# Tuning a minibinder against a Nudix hydrolase domain

The target is a Nudix hydrolase domain-containing protein, possibly represented here by just one domain. Its binding site spans helices, strands and loops, and mixes aromatic side chains with charged ones.

Target sequence: MPPAVSAGLLVHRRGAAGLEVLIAHMGGPFWSRRDEGAWSLPKGEFDPDAETPADAAVREFREELGVDPPAGDRVLLGEFRYGSGKRVTVFAVAAGEWEASDLVFGEFEMEWPPRSGRVARFPEVDRIAWAAPADAERLLVAGQRPALAALRARLGGA

Starting minibinder, 73 residues: RLRELVEAMLRVARERGIIPRNLSPRAQREILRVLASFARFFPDDYSPEEAMRELWEYLKEEGLEELFEEAAR

Backbone model:
């Protein structure tokens, strides 16, 4: 079977202490007490026969965070292969004047607790943060570290 | 896709001795249902081995190992 494909946006800005990237904490009962490794850049699966990766990255950002992403140029960072075998295409975009405000987190439903017969609603993302690169590397799911590294290289680390 | 991850996690659980290798069709369905409840929480960049490891650690931390024990019965 062909591996699934995903696309996402790595939003970046220059904060008071330097480069920051926008990361999203995964929601639901499994992730609620976890911090390290529990954050993700906004991303999701798409059908490559129906959408370009760039369009999918924008759509997933909107679905997860409830607002449009920054309007600036969306620069391809690369296609990264995760431990699952999935391929994720990541675009960088500078925040400019975009602010992380007025967000509406998308929700999902599932039976919870398991085997309870009860249906509960959970946000897909339950909070966001701007993180410096060292923090982002620690907080993001490990498979996303190469995308962060590619951003840093592109922005001129020296 | 979720289905593929769940099926692979079942294989890992058998290999790791978390569940019996031989399961009735009923027990297999119940274990797959438990795995499906949790699999949706893993990012798409997790391998089945990583997902099952993290799930087992979570179940131990929360005292929920019985979900597998009851399903496998």
């Amino acid at each position: 079977m062909p591996p699934a494909v995903s696309a996402g946006l790595l939003v970046h800005r220059r904060g008071a202490a330097g480069l920051e990237v926008l990361i999203a904490h995964m929601g639901g009962p499994f992730w609620s007490r976890r911090d390290e490794g529990a954050w993700s850049l906004p991303k999701g699966e798409f059908d490559p026969d129906a959408e370009t990766p760039a369009d999918a990255a924008v759509r997933e950002f909107r679905e997860e965070l409830g607002v449009d992403p920054p309007a600036g140029d969306r620069v391809l960072l690369g296609e990264f292969r995760y431990g699952s075998g999935k391929r994720v295409t990541v675009f960088a975009v500078a925040a400019g004047e975009w602010e992380a405000s007025d967000l509406v987190f998308g929700e999902f439903e599932m039976e919870w607790p398991p085997r309870s017969g009860r249906v509960a609603r959970f946000p897909e993302v339950d909070r966001i943060a701007w993180a410096a690169p060292a923090d982002a590397e620690r907080l993001l799911v490990a498979g996303q570290r190469p995308a962060l590294a590619a951003l840093r290289a592109r922005l001129g680390g020296a | 896709r979720l289905r593929e991850l769940v099926e692979a996690m079942l294989r890992v659980a058998r290999e790791r001795g978390i569940i019996p290798r031989n399961l009735s069709p009923r027990a297999q369905r119940e274990i797959l249902r438990v795995l499906a409840s949790f699999a949706r929480f893993f990012p798409d960049d997790y391998s089945p081995e990583e997902a099952m490891r993290e799930l087992w650690e979570y179940l131990k931390e929360e005292g929920l190992e019985e979900l597998f024990e009851e399903a496998a019965r």

Nothing here is measured in a laboratory: all structures and effects on binding are computed predictions. Each mutant is made from, and compared with, the best design so far.

## Arg1His

What does histidine do at the binder's first position?

Predicted binding is about unchanged, so Arg1 stays. Histidine gives up the salt bridge to target Glu45 but also removes a positive charge near target Lys86, and the two effects may cancel.

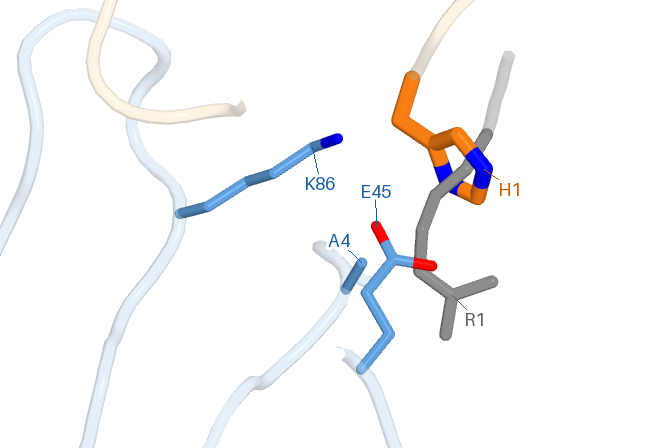
Arg1His near target Ala4, Glu45 and Lys86, with the old side chain gray, the new one orange and target residues blue. Dashes in these pictures mark polar contacts in a single prediction; the text goes by what most predictions agree on, which may be fewer bonds.

## Phe41Leu

How does leucine compare with phenylalanine in the binder's second helix?

It brings no clear predicted gain or loss, and is not kept. Phe41 lies against target Gly28, Pro29, Phe30, Phe108, Met110 and Trp112. The mutant cannot be placed reliably, so contacts do not explain the tie.

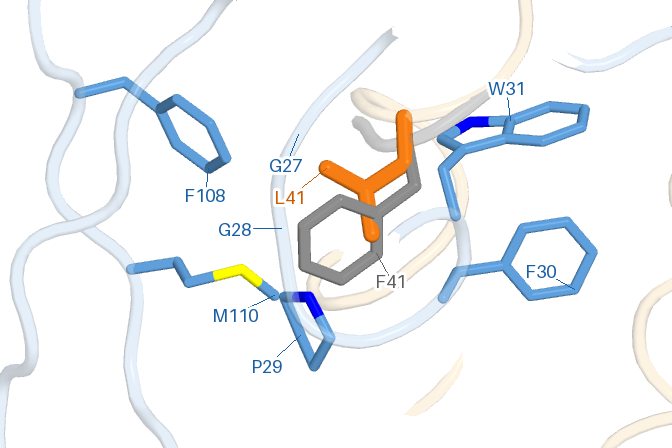
Phe41Leu beside target Pro29, Phe30, Phe108 and Met110.

## Phe41Trp

What about a larger ring at the same position?

Predicted binding again holds level, and the starting design stands. Tryptophan keeps most of the packing and the backbone hydrogen bond to target Trp31, but misses target Gly28 and Phe108. Extra bulk seems to add nothing.

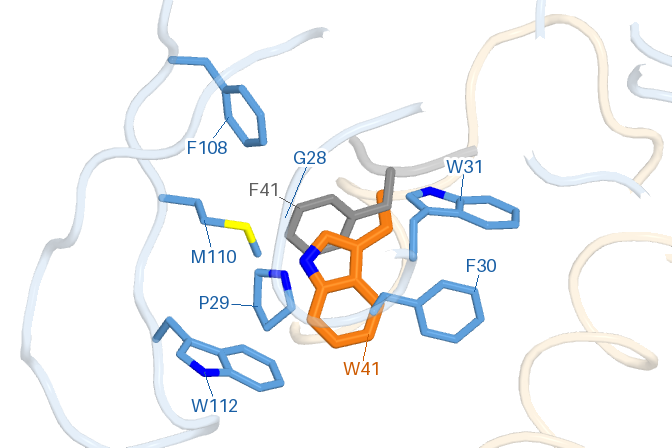
Phe41Trp beside target Phe30, Trp31, Met110 and Trp112.

## Asp45Glu

What happens when this acid in the binder's loop grows by one carbon?

The replacement is predicted to improve binding greatly, and is carried forward. Aspartate touches target Tyr82 and Val141, with a backbone hydrogen bond to Gly83. Glutamate gives up that bond but keeps the packing, adding a salt bridge to target Lys43, a hydrogen bond to Gln144 and contact with Gly143. Its reach probably outweighs the loss of a salt bridge between binder Glu61 and target Arg34.

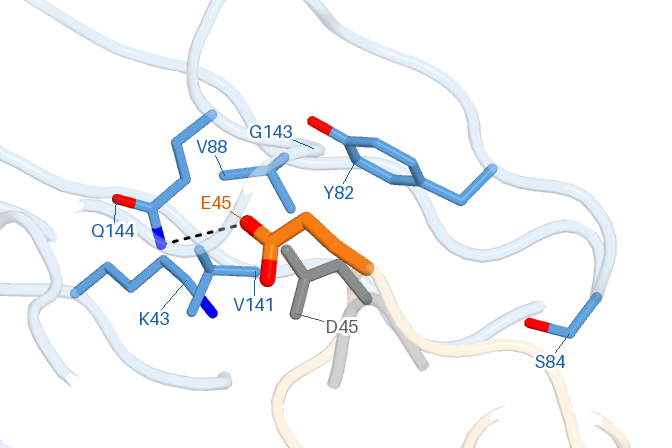
Asp45Glu among target Lys43, Tyr82, Val141, Gly143 and Gln144.

## Phe41Gln

How does a polar side chain fare at binder position 41?

Glutamine gives a predicted gain and joins the best design so far. It leaves target Pro29 and Phe108 but still rests on Phe30 and Met110, and it hydrogen-bonds to the Phe30 backbone. The phenylalanine and leucine side chains cannot form that bond, and tryptophan does not, which may explain the gain. Binder Arg33 and Ser37 also gain bonds to target Glu111.

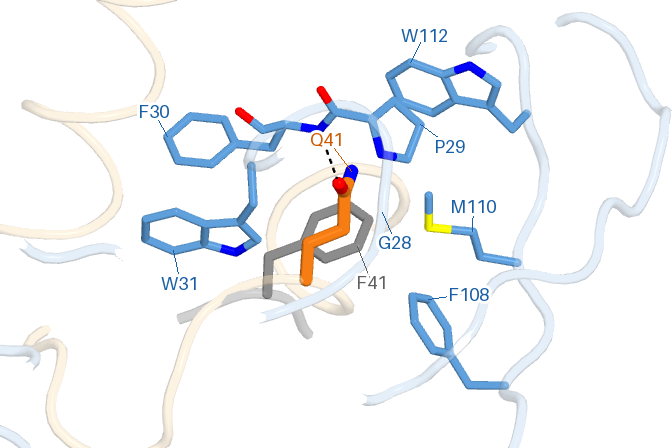
Phe41Gln beside target Pro29, Phe30, Trp31 and Met110.

## Tyr46Ala

What follows from trimming this binder loop tyrosine to alanine?

A large predicted loss follows, and Tyr46 stays. The tyrosine only grazes target Trp31, Ser84 and Val141, and the mutant has no dependable modelled position. Such light contacts do not explain the loss; the ring may help shape the loop.

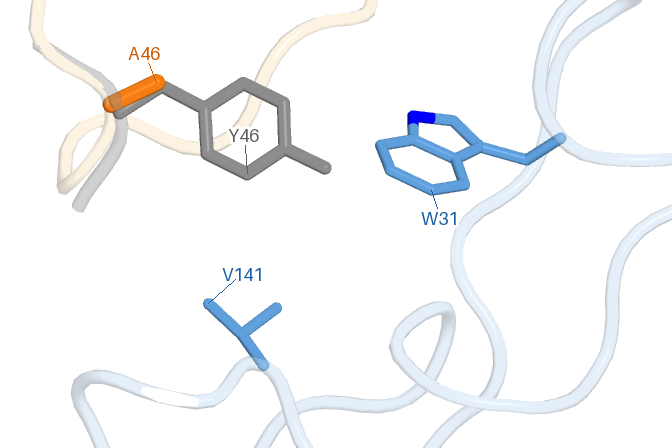
Tyr46Ala near target Trp31 and Val141.

## Ser37Tyr

What does a ring do in place of this serine in the binder's second helix?

It is predicted to impair binding severely, so serine remains. Tyrosine keeps the hydrogen bond to the target Glu111 backbone and adds packing on Met110 and Glu111. However, binder Arg33 loses its salt bridge to Glu111, and both it and binder Val34 lose their packing on target Arg115. The ring probably crowds its neighbours.

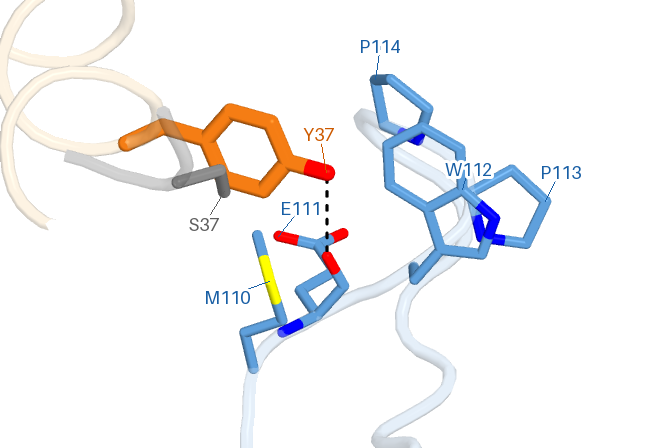
Ser37Tyr against target Met110, Glu111, Trp112 and Pro114.

## Ser47Asn

How does asparagine compare with serine at binder loop position 47?

The result is a predicted loss, and Ser47 is retained. Either residue just brushes target Gly83 and Ser84. Binder Ala71 loses contact with target Arg115, but nothing local explains the outcome.

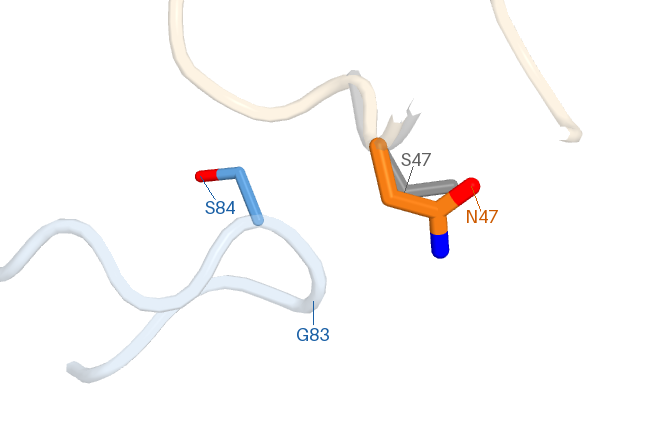
Ser47Asn near target Gly83 and Ser84.

## Arg14Lys

What comes of exchanging positive residues in the binder's first helix?

Predicted binding stays about the same, and the replacement is dropped. Neither side chain makes lasting contact with the target.

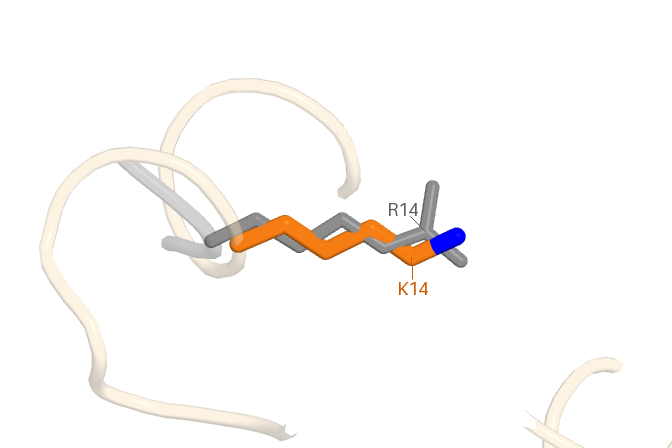
Arg14Lys, with no target residue close enough to draw.

## Glu30Asp, Gln41Met and Leu55Gln

How do these replacements in the binder's second and third helices fare together?

They bring a large predicted loss, and none is kept. The mutant's placement is uncertain. Methionine cannot supply glutamine's hydrogen bond to target Phe30, and the shorter Asp30 may miss target Arg115. Binder Leu55 has no regular target partner but could support the fold, so no single cause emerges.

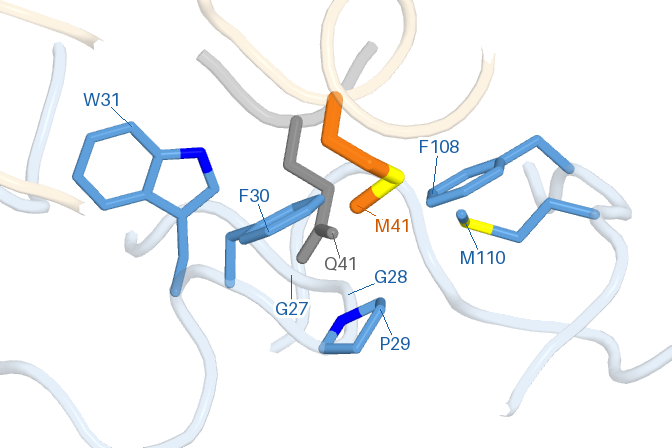
Gln41Met beside target Phe30, Trp31, Phe108 and Met110.

## Asp44Tyr, Glu45Tyr and Tyr58Ile

What if both binder loop acids become tyrosine, and a third-helix tyrosine becomes isoleucine?

The combination is predicted to impair binding greatly and is discarded. No reliable complex emerges, but tyrosines cannot reproduce the acids' salt bridges to target Lys43 and Lys86. That is a plausible cause, though losing the Tyr58 ring from target Phe30 and Arg34 may contribute.

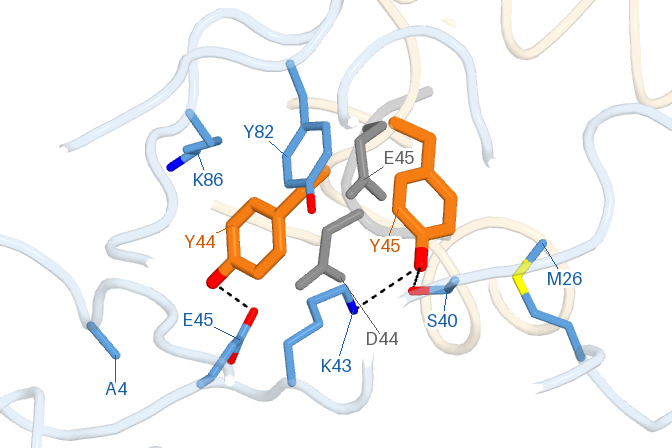
Asp44Tyr and Glu45Tyr near target Lys43, Glu45, Tyr82 and Lys86.

## Asp44Ser, Tyr46Ile and Glu62Asp

What results from two binder loop replacements and a shorter acid in the third helix?

This mutant shows a predicted loss and is set aside. Ser44 lacks aspartate's salt bridges to target Lys43 and Lys86 and its hydrogen bond to Ser6. Ile46 only skims target Ser84, and binder Glu45 loses packing on target Val141 and Gly143. A new salt bridge from Asp62 to target Arg33 apparently cannot compensate.

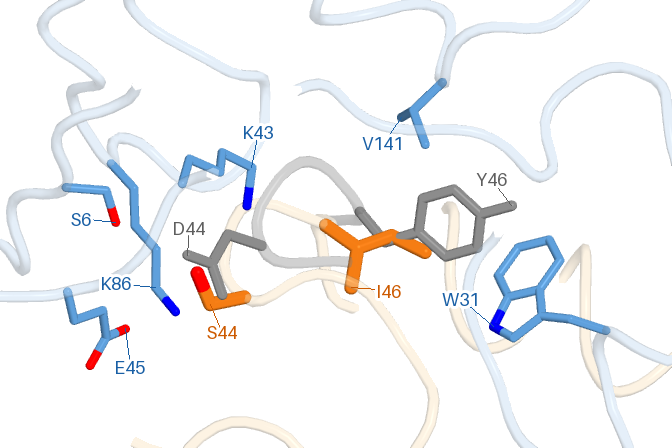
Asp44Ser and Tyr46Ile near target Ser6, Trp31, Lys43 and Lys86.

## Phe42Met, Asp44Glu and Leu64Met

What do two methionines and a longer loop acid do for the binder?

Together they are predicted to improve binding, and all three are carried forward. Glu44 keeps the bonds to target Ser6 and Lys43, trading the Lys86 salt bridge for packing on Lys43 and Tyr82. Met42 takes over the loop's contact with target Phe30, while Met64, in the fourth helix, just reaches target Pro114. No one replacement can be given the credit.

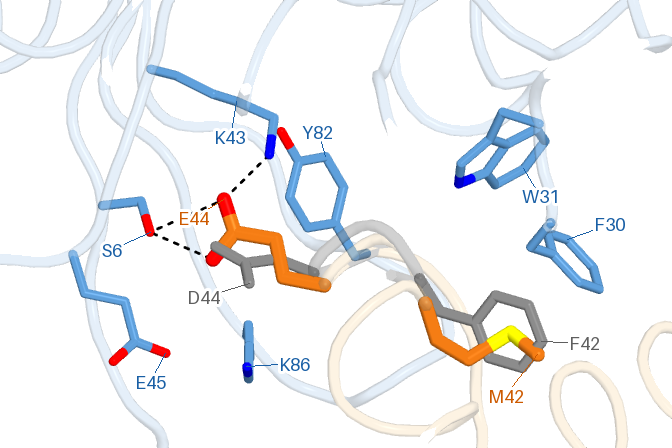
Asp44Glu and Phe42Met near target Ser6, Phe30, Lys43 and Tyr82.

## Leu5Arg, Tyr46Ala and Glu54Met

How does alanine at binder position 46 fare alongside replacements in the first and third helices?

There is a predicted loss, so the best design so far stands. Met54 exchanges a salt bridge to target Arg34 for packing on Phe30 and Trp31. Ala46 no longer brushes target Trp31 or Val141, and position 5 has no persistent target contact either way. The earlier alanine mutant makes Tyr46Ala a likely contributor.

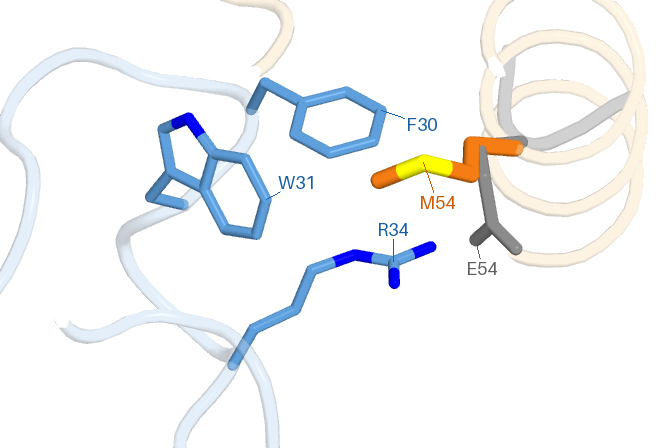
Glu54Met beside target Phe30, Trp31 and Arg34.

## Met42Leu, Glu44Asp and Tyr46Gly

What happens when these three binder loop positions change at once?

The predicted loss is large, and none is adopted. Leu42 still meets target Phe30. Asp44 regains the salt bridge to target Lys86 but lacks the Ser6 and Tyr82 contacts, and binder Arg33 and Ser37 lose hydrogen bonds to the target backbone. Glycine at 46 may loosen the loop, though its effect is not isolated.

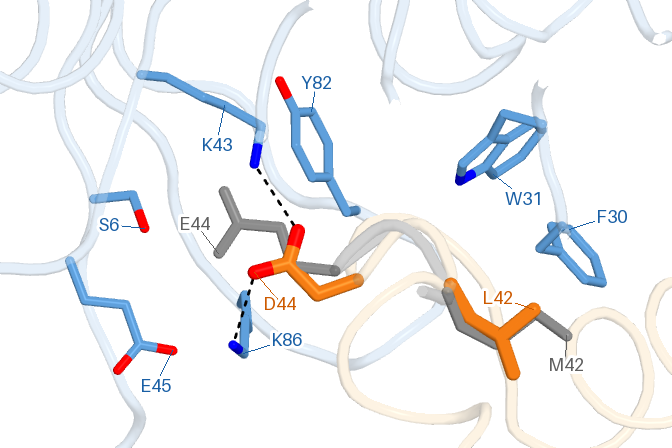
Glu44Asp and Met42Leu near target Ser6, Phe30, Lys43 and Lys86.

## Gln28Glu

What does an added negative charge do here in the binder's second helix?

It makes no appreciable difference to predicted binding, and Gln28 stays. Neither residue engages the target consistently.

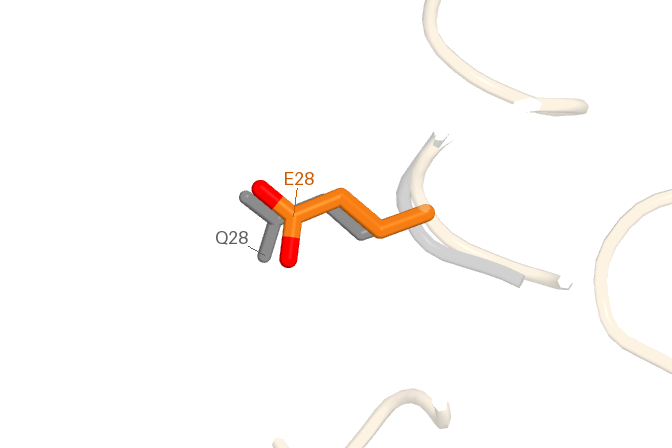
Gln28Glu, with no target residue near enough to show.

## The final design

The best design overall carries Phe41Gln, Phe42Met, Asp44Glu, Asp45Glu and Leu64Met. It shows a large predicted gain over the start, with a confidently modelled interface.

Final sequence: RLRELVEAMLRVARERGIIPRNLSPRAQREILRVLASFARQMPEEYSPEEAMRELWEYLKEEGMEELFEEAAR

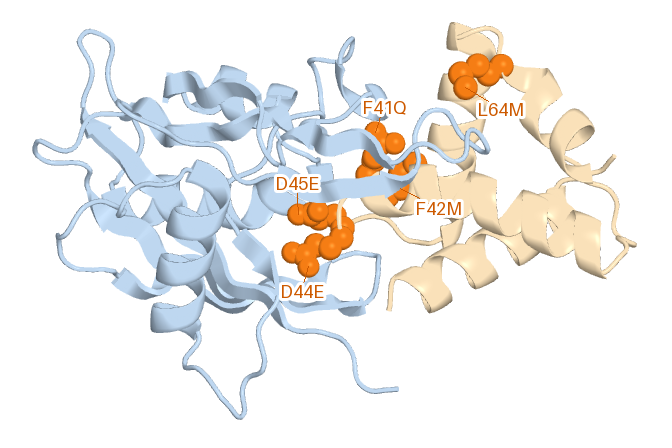
The final complex, with the target pale blue, the binder pale orange and side chains that differ from the start as orange spheres.

## What this target wants

The predictions favor acids at binder positions 44 and 45, facing target Lys43. Glutamate at 45 has the clearest support, probably because it reaches both Lys43 and Gln144. Glutamate at 44 and methionines at 42 and 64 are supported only as a group. At binder position 41, they favor glutamine, which packs on target Phe30 while bonding to its backbone.

They also favor keeping binder Tyr46 and Ser47, despite their light contacts, and a small serine at 37 beside the target stretch from Glu111 to Arg115. The changes to avoid are a bulky ring at 37, trimming Tyr46 and, judging from combined mutants, removing the loop's negative charges.